Interviewer: Which surface of the target does the binder cover?

Designer: A patch of helices and adjoining loops, rich in tyrosine and basic residues, on the bacterial ferric uptake regulation protein. The minibinder meets it with strands and a loop. All structures and binding effects here come from assessing computer-modelled interfaces, not from measurement.

Interviewer: The target sequence is: MNNVNIIESFKRYLKKRGLKWTWQREAIVSLFFAKDVHVSTEELYYEIRKESPKVGYSTVYRTLRLLVEAGLALESRFGDGVVLFEQSHKGKHHDHLICLKCGKIIEFENPKIEEMQKEIAAAKGFQMESHKLEIYGYCRECRE

The 79-residue binder starts as: MLEIKRIGNVEVKIFSKKDGRYRLVEFFFPKEDEKLAEKLAKEAVKEAEREGFEYKVEYLDDPEYVIIRMEMVLPKKNQ

A model of the two together, with the target as the first chain:
């Protein structure tokens, strides 16, 4: 649940894969889990580069992919080609509000929407296993 | 905008800003594929020069692979 347990879990995964816990991976992982929102590889790379200019974009992306493979992060691909990563949250999925101008993603969860989706699926004879809900628009900073 | 291509064992990542004035290209590859990656990087340099970009080419640190990073910026007209 806390960062110490997450890092130990990732270290175990790396060991299973025959990979090492390195200073590059430590820097990337620490920064990633310090963020409570979605982040792109580009955003994380820009920040890492301020202090560690010899870390490549590919290293950041590869480390994020390893976190996804380890079950510690989720990858979301959007219709405009943007790929975002977020920390894995126990027990609940999140729906997304996405800013078309700046790319900000706001997570939300609403039980009434979940109920309506279930009702629609049932009315059509579907057994709902999962869903994705994305709402596109403009955030507070980008609206008019 | 991110584009990912693979040529042999060399992975090429291309990030471009929308205004077309900045482009980042990384060649990510196993050590044994350095000759191919250098050929691809040289081709990218020629294209950047043709398009008027200033560029910087560097080898970077990665735990398991080799990276050649090429950053390209269109210069401002008046200094």
């Amino acid at each position: 649940m806390n960062n110490v347990n997450i890092i130990e879990s990732f270290k175990r995964y790396l060991k299973k894969r025959g990979l090492k816990w390195t200073w590059q991976r430590e820097a990337i992982v620490s920064l990633f889990f310090a963020k409570d929102v979605h982040v792109s590889t580009e955003e994380l790379y820009y920040e890492i580069r301020k202090e560690s200019p010899k870390v490549g974009y590919s290293t950041v992306y590869r480390t994020l992919r390893l976190l996804v493979e380890a079950g510690l992060a989720l990858e979301s691909r959007f219709g405009d080609g943007v790929v975002l990563f977020e920390q894995s949250h126990k027990g609940k999925h999140h729906d997304h509000l996405i800013c078309l101008k700046c790319g900000k993603i706001i997570e939300f969860e609403n039980p009434k929407i979940e109920e309506m989706q279930k009702e629609i699926a049932a009315a059509k004879g579907f057994q709902m296993e999962s869903h994705k809900l994305e709402i596109y628009g403009y955030c507070r900073e980008c609206r008019e | 905008m991110l584009e990912i291509k693979r040529i042999g064992n060399v992975e090429v990542k291309i990030f471009s800003k929308k205004d077309g004035r900045y482009r980042l290209v990384e060649f990510f590859f196993p050590k044994e594929d350095e000759k191919l990656a250098e050929k691809l990087a040289k081709e990218a340099v020629k294209e950047a020069e043709r398009e008027g970009f200033e560029y910087k080419v560097e080898y970077l640190d990665d735990p398991e692979y080799v990276i050649i990073r090429m950053e390209m910026v269109l210069p401002k007209k008046n200094q």

Each variant is compared with the parent sequence, the best design so far. What does Glu71→Arg do? This binder strand residue forms a salt bridge with target Arg49.

Designer: It is predicted to be strongly deleterious. No reliable binding pose emerges, probably because an attraction becomes a repulsion between arginines.

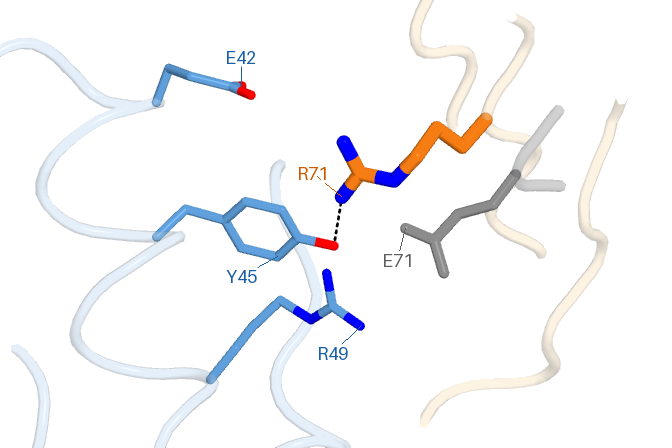
Glu71→Arg with Glu42, Tyr45 and Arg49, showing the old side chain in gray, the new one in orange and target residues in blue. Only one of the repeated predictions is pictured each time, with dashes for its possible hydrogen bonds; a bond that most other predictions lack is treated as absent in the text.

Interviewer: Binder Phe28, on a strand, lies against target Ser58. What about Phe28→Val?

Designer: That mutation is predicted to be strongly beneficial, and it enters the parent sequence. Valine only grazes Ser58, so added contact is not the explanation. The ring may crowd this spot, and valine suits a strand well.

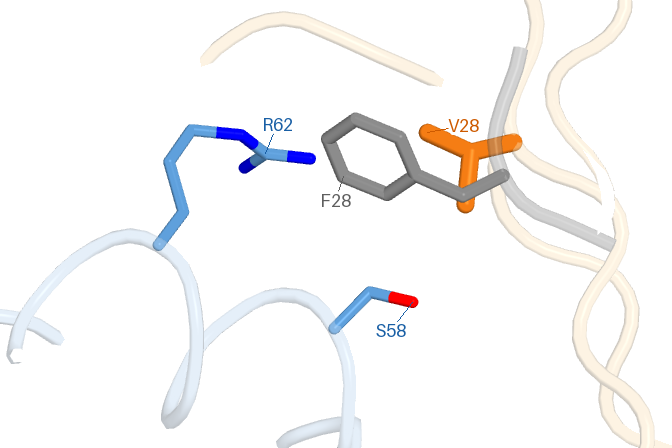
Phe28→Val with target Ser58 and Arg62.

Interviewer: And Glu58→Tyr, where the binder's glutamate just brushes target Arg49?

Designer: It is predicted to be highly deleterious. Tyrosine skims target Lys54, which binder Asp61 now contacts. But binder Tyr22 loses a hydrogen bond to target Tyr46, and binder Leu24 leaves target Tyr45 and Tyr57. Replacing an acid with a bulky ring near basic residues seems to unsettle the surrounding fit.

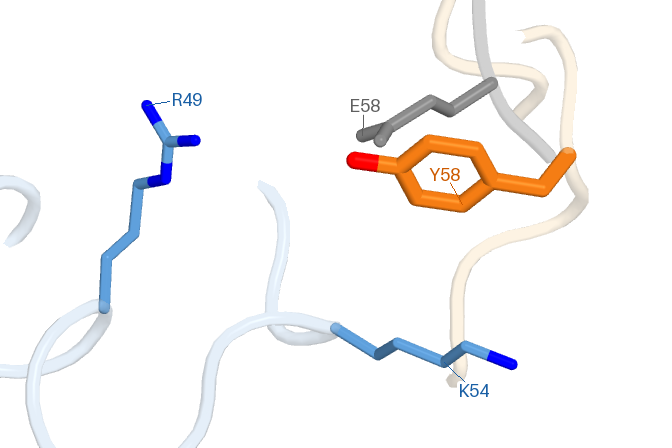
Glu58→Tyr with target Arg49 and Lys54.

Interviewer: In the binder's loop, Tyr65 rests on target Arg62. How does Tyr65→Phe fare?

Designer: The change is predicted to be neutral, so tyrosine stays. Phenylalanine has no lasting target contact, while binder Asp61 gains contact with target Lys54 and a backbone hydrogen bond to target Gln24. These shifts may offset each other.

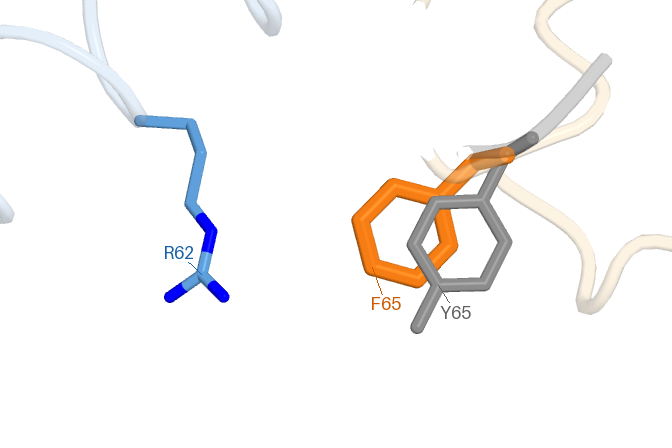
Tyr65→Phe with target Arg62.

Interviewer: Binder Arg69, on a strand, hydrogen-bonds to target Tyr45 and the backbone of target Pro53, close to the like charge of target Arg49. What happens with Arg69→Met?

Designer: This variant is predicted to be deleterious. The binder adopts a different pose, with methionine against target Tyr57. Removing the charge apparently does not make up for losing the hydrogen bonds.

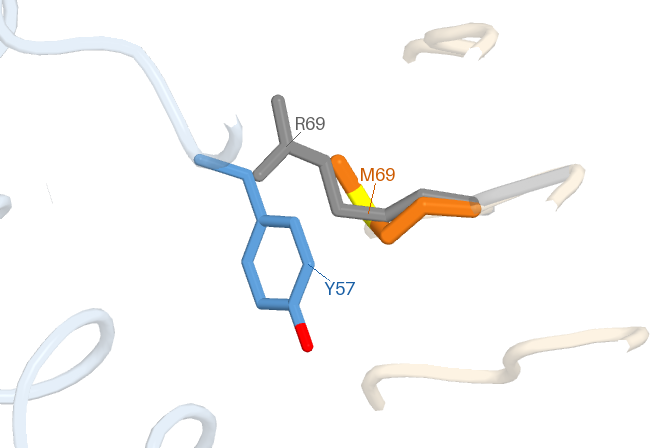
Arg69→Met with target Tyr57, the old binder superimposed on the new pose.

Interviewer: What about Glu71→Arg now that the parent sequence has Val28? The glutamate still pairs with target Arg49.

Designer: Again it is predicted to be strongly deleterious, with no dependable pose. Val28 does not rescue it, and charge repulsion remains the likely cause.

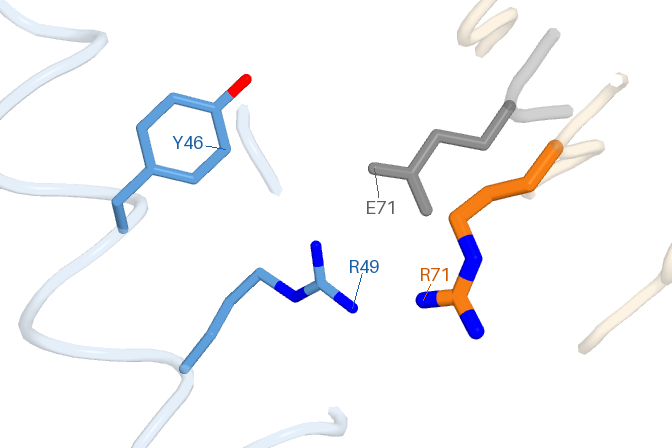
Glu71→Arg with target Tyr46 and Arg49.

Interviewer: Lys17→Arg alters a binder loop residue with no persistent target contact. Does it matter?

Designer: It is predicted to be deleterious. Arginine keeps the charge and finds no stable partner on the target either, so the contacts leave this result unexplained.

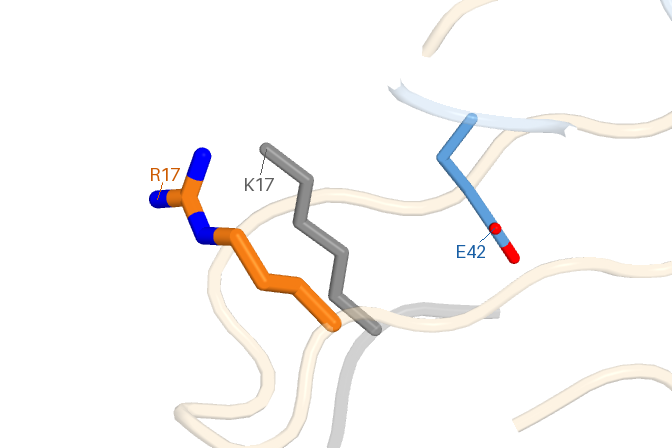
Lys17→Arg with target Glu42.

Interviewer: Binder Asp62 hydrogen-bonds from its loop to target Thr59. What does Asp62→Ile do?

Designer: The effect is predicted to be severely deleterious, and the binder's placement becomes uncertain. Isoleucine's side chain cannot accept that hydrogen bond, and its branched shape may also distort the loop.

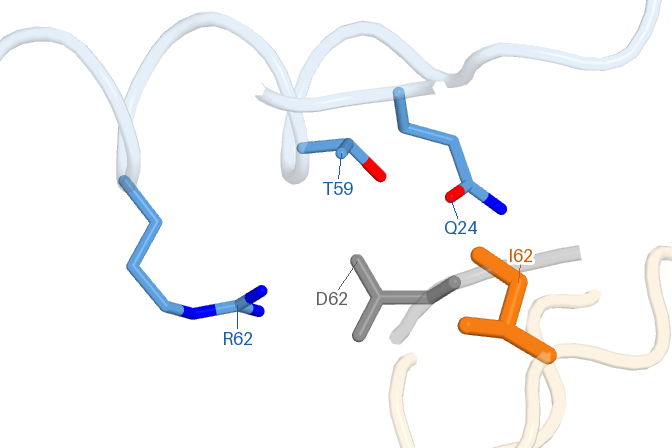
Asp62→Ile with target Gln24, Thr59 and Arg62, the variant superimposed on the earlier design's pose.

Interviewer: And Arg69→Gln? The binder's arginine still bonds to target Tyr45 and Pro53, near target Arg49.

Designer: This one is predicted to be beneficial, so Gln69 joins Val28 in the parent sequence. Glutamine gives up the Pro53 bond but keeps the one to Tyr45. Binder Asp61 also gains contact with target Lys54, and binder Pro63 with target Thr59. Glutamine probably relieves the repulsion while preserving a polar link that methionine cannot make.

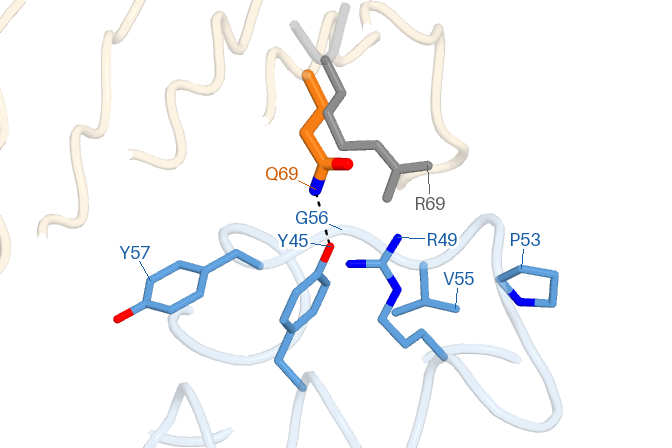
Arg69→Gln with target Tyr45, Arg49, Pro53 and Tyr57.

Interviewer: With Gln69 in place, binder Tyr65 still leans on target Arg62. How does Tyr65→Phe compare here?

Designer: Once more it is predicted to be neutral, and the parent sequence is unchanged. Phenylalanine again makes no consistent target contact, suggesting that the tyrosine's contact contributes little.

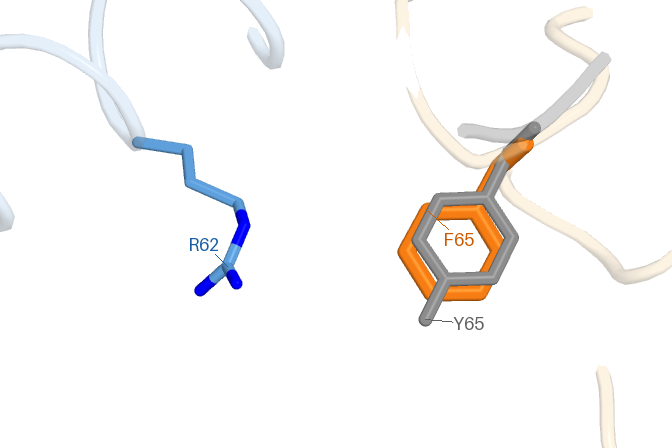
Tyr65→Phe with target Arg62.

Interviewer: Leu60, in the binder's loop, sits against target Lys54. What about Leu60→Ser?

Designer: That is predicted to be deleterious. Serine only skims target Lys54 and Gly56. Target Thr59 gains a hydrogen bond from the backbone of binder Asp61 but loses contact with binder Pro63. Serine is probably too small to cover the lysine's hydrocarbon stem.

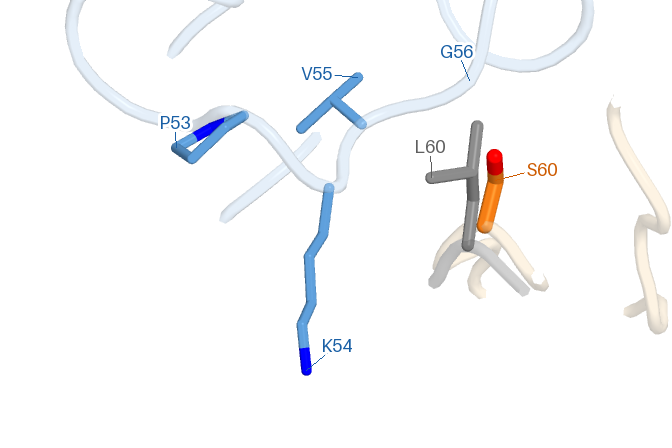
Leu60→Ser with target Pro53, Lys54, Val55 and Gly56.

Interviewer: And Leu60→Phe, replacing that same leucine against target Lys54?

Designer: It is predicted to be strongly deleterious. The ring contacts target Lys54 and Gly56, but binder Asp61 loses both its packing and its backbone-to-backbone hydrogen bond with Lys54. Binder Pro63 also leaves target Thr59. The ring seems to push the loop away, so leucine looks the best size of those tried.

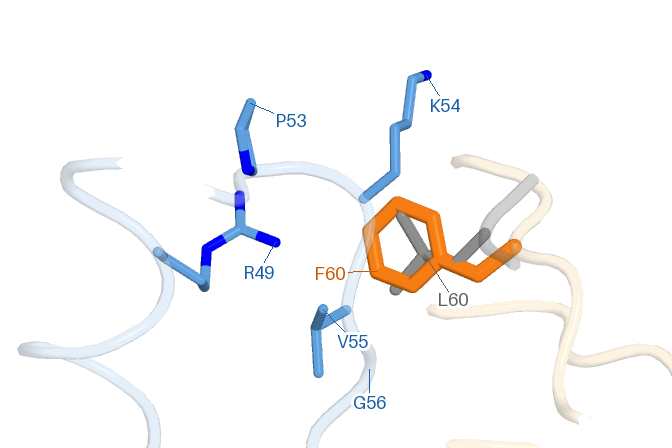
Leu60→Phe with target Arg49, Pro53, Lys54 and Gly56.

Interviewer: Binder Leu24, on a strand, nestles against target Tyr45 and Tyr57. What does Leu24→Tyr do?

Designer: The mutation is predicted to be very deleterious. Tyrosine contacts and hydrogen-bonds to Tyr45 but loses Tyr57. Binder Lys13 gains a hydrogen bond to target Ser58, yet it and binder Ile4 part from target Tyr61, and binder Pro63 from target Thr59. The larger side chain probably shifts the sheet, costing more than the new bonds return.

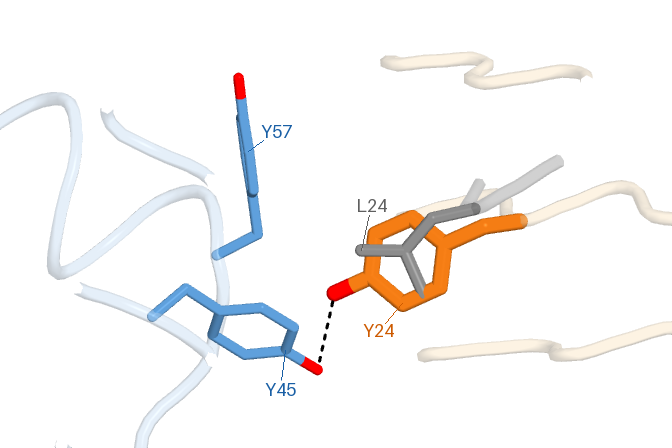
Leu24→Tyr with target Tyr45 and Tyr57.

Interviewer: What about Gln69→Tyr, where the binder's glutamine hydrogen-bonds to target Tyr45?

Designer: It is predicted to be strongly deleterious, leaving no trustworthy pose. Tyrosine can form hydrogen bonds, but its rigid ring may not fit where flexible glutamine and arginine do.

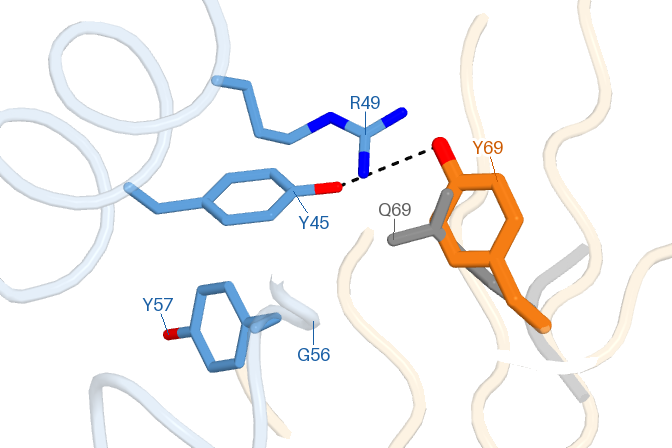
Gln69→Tyr with target Tyr45, Arg49, Gly56 and Tyr57.

Interviewer: The binder's loop residue Pro63 touches target Thr22, Gln24, Arg25 and Thr59. How does Pro63→Trp fare?

Designer: It is predicted to be deleterious. Tryptophan keeps only Thr22. Binder Asp61 lets go of target Lys54 and bonds through its backbone to target Gln24, while binder Lys13 and Tyr22 gain contact with target Tyr57 and Tyr46, respectively. Compact, rigid proline probably holds the loop in a better-fitting shape.

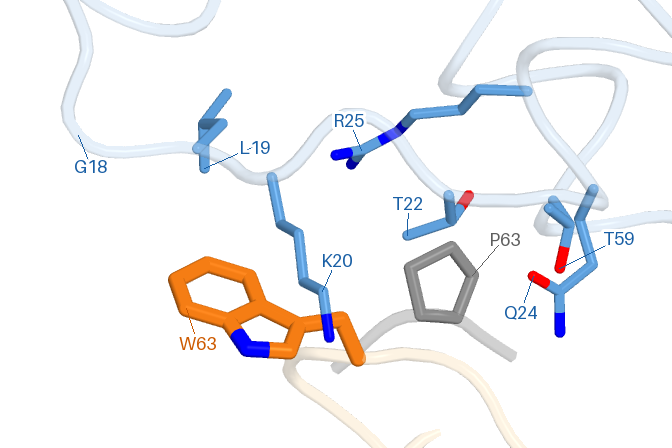
Pro63→Trp with target Thr22, Gln24, Arg25 and Thr59.

Interviewer: Next door, binder Glu64 contacts target Leu19 and forms a salt bridge with target Arg25. What about Glu64→Lys?

Designer: The reversal is predicted to be severely deleterious. No convincing pose is found, probably because lysine breaks the salt bridge and brings positive charge to a basic patch.

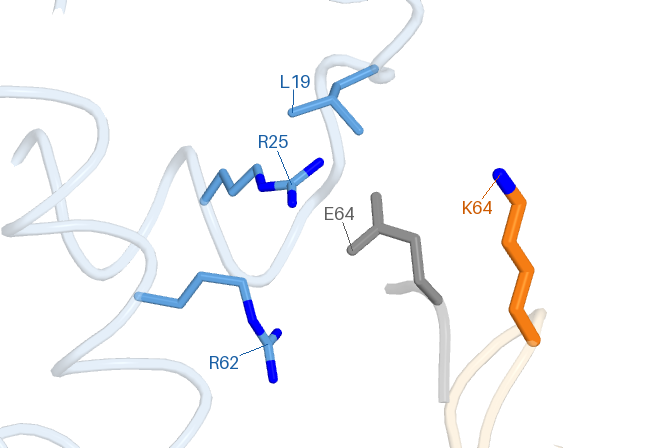
Glu64→Lys with target Leu19, Arg25 and Arg62, the variant superimposed on the earlier design's pose.

Interviewer: Binder Glu26, on a strand, lies against target Gly56 and Tyr57. It hydrogen-bonds to the backbone of target Tyr57 and Ser58, and to the serine's side chain. What does Glu26→Lys do?

Designer: It is predicted to be strongly deleterious, with no well-defined pose. Those target residues begin a helix, where exposed backbone NH groups welcome a carboxylate. Lysine cannot accept their hydrogen bonds, which likely explains the loss.

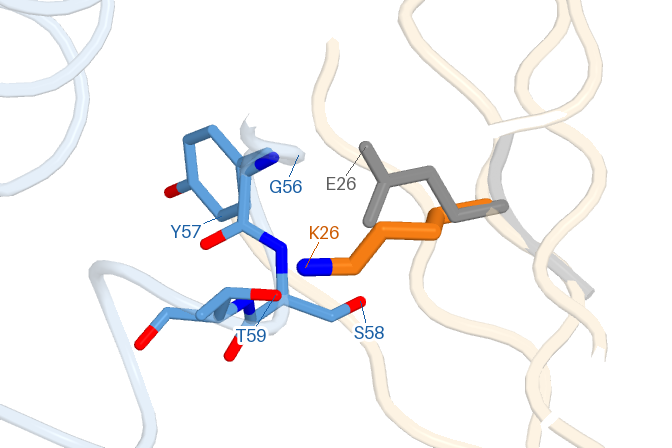
Glu26→Lys with target Gly56, Tyr57, Ser58 and Thr59, the variant superimposed on the earlier design's pose.

Interviewer: And Lys13→Tyr? That binder strand residue touches target Ser58 and Tyr61.

Designer: This variant is predicted to be beneficial and becomes the parent sequence. Tyrosine keeps those contacts and adds a hydrogen bond to target Arg62, though binder Pro63 loses target Thr59. The new bond, and shedding a positive charge near that arginine, may both help.

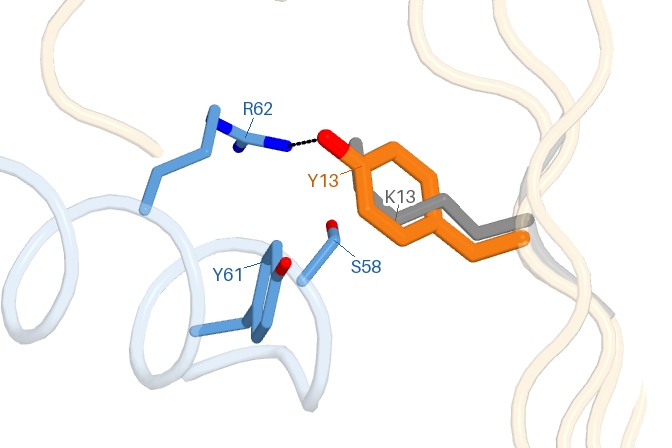
Lys13→Tyr with target Ser58, Tyr61 and Arg62.

Interviewer: Which design is best overall?

Designer: The one with Lys13→Tyr + Phe28→Val + Arg69→Gln. It is predicted to bind far better than the starting design, and its interface is modelled with confidence.

Its sequence is: MLEIKRIGNVEVYIFSKKDGRYRLVEFVFPKEDEKLAEKLAKEAVKEAEREGFEYKVEYLDDPEYVIIQMEMVLPKKNQ

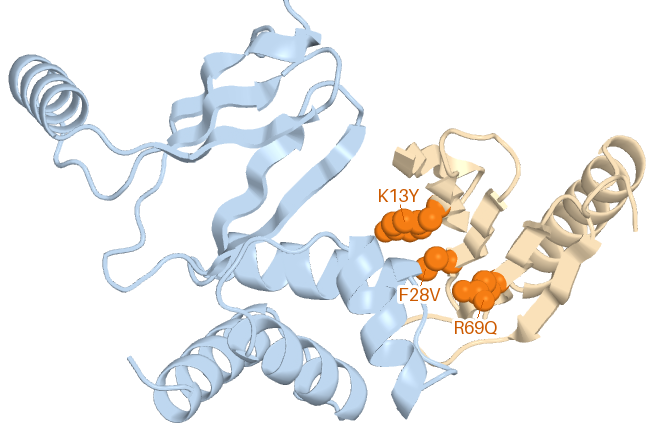
The final complex, with the target in pale blue, the binder in pale orange and side chains that differ from the start as orange spheres.

Interviewer: So what does this target want from a binder?

Designer: The predictions favor well-placed acids: binder Glu26 at the helix start around target Tyr57 and Ser58, Asp62 at target Thr59 and Arg62, Glu64 at target Arg25, and Glu71 at target Arg49. Binder Glu58 also pairs with target Lys54 in the final model.

For packing, they favor moderate size: binder Leu24 against target Tyr45 and Tyr57, Leu60 against target Lys54, Pro63 in the loop, and valine at 28. Uncharged hydrogen-bonding groups suit binder position 69, with glutamine facing target Tyr45, and position 13, with tyrosine reaching target Arg62. Binder position 65 accepts tyrosine or phenylalanine.

They argue against positive charge at binder positions 26, 64 and 71, against nonpolar replacements at 62 and 69, against shrinking Leu60 to serine, and against bulky rings at 24, 28, 58, 60, 63 and 69.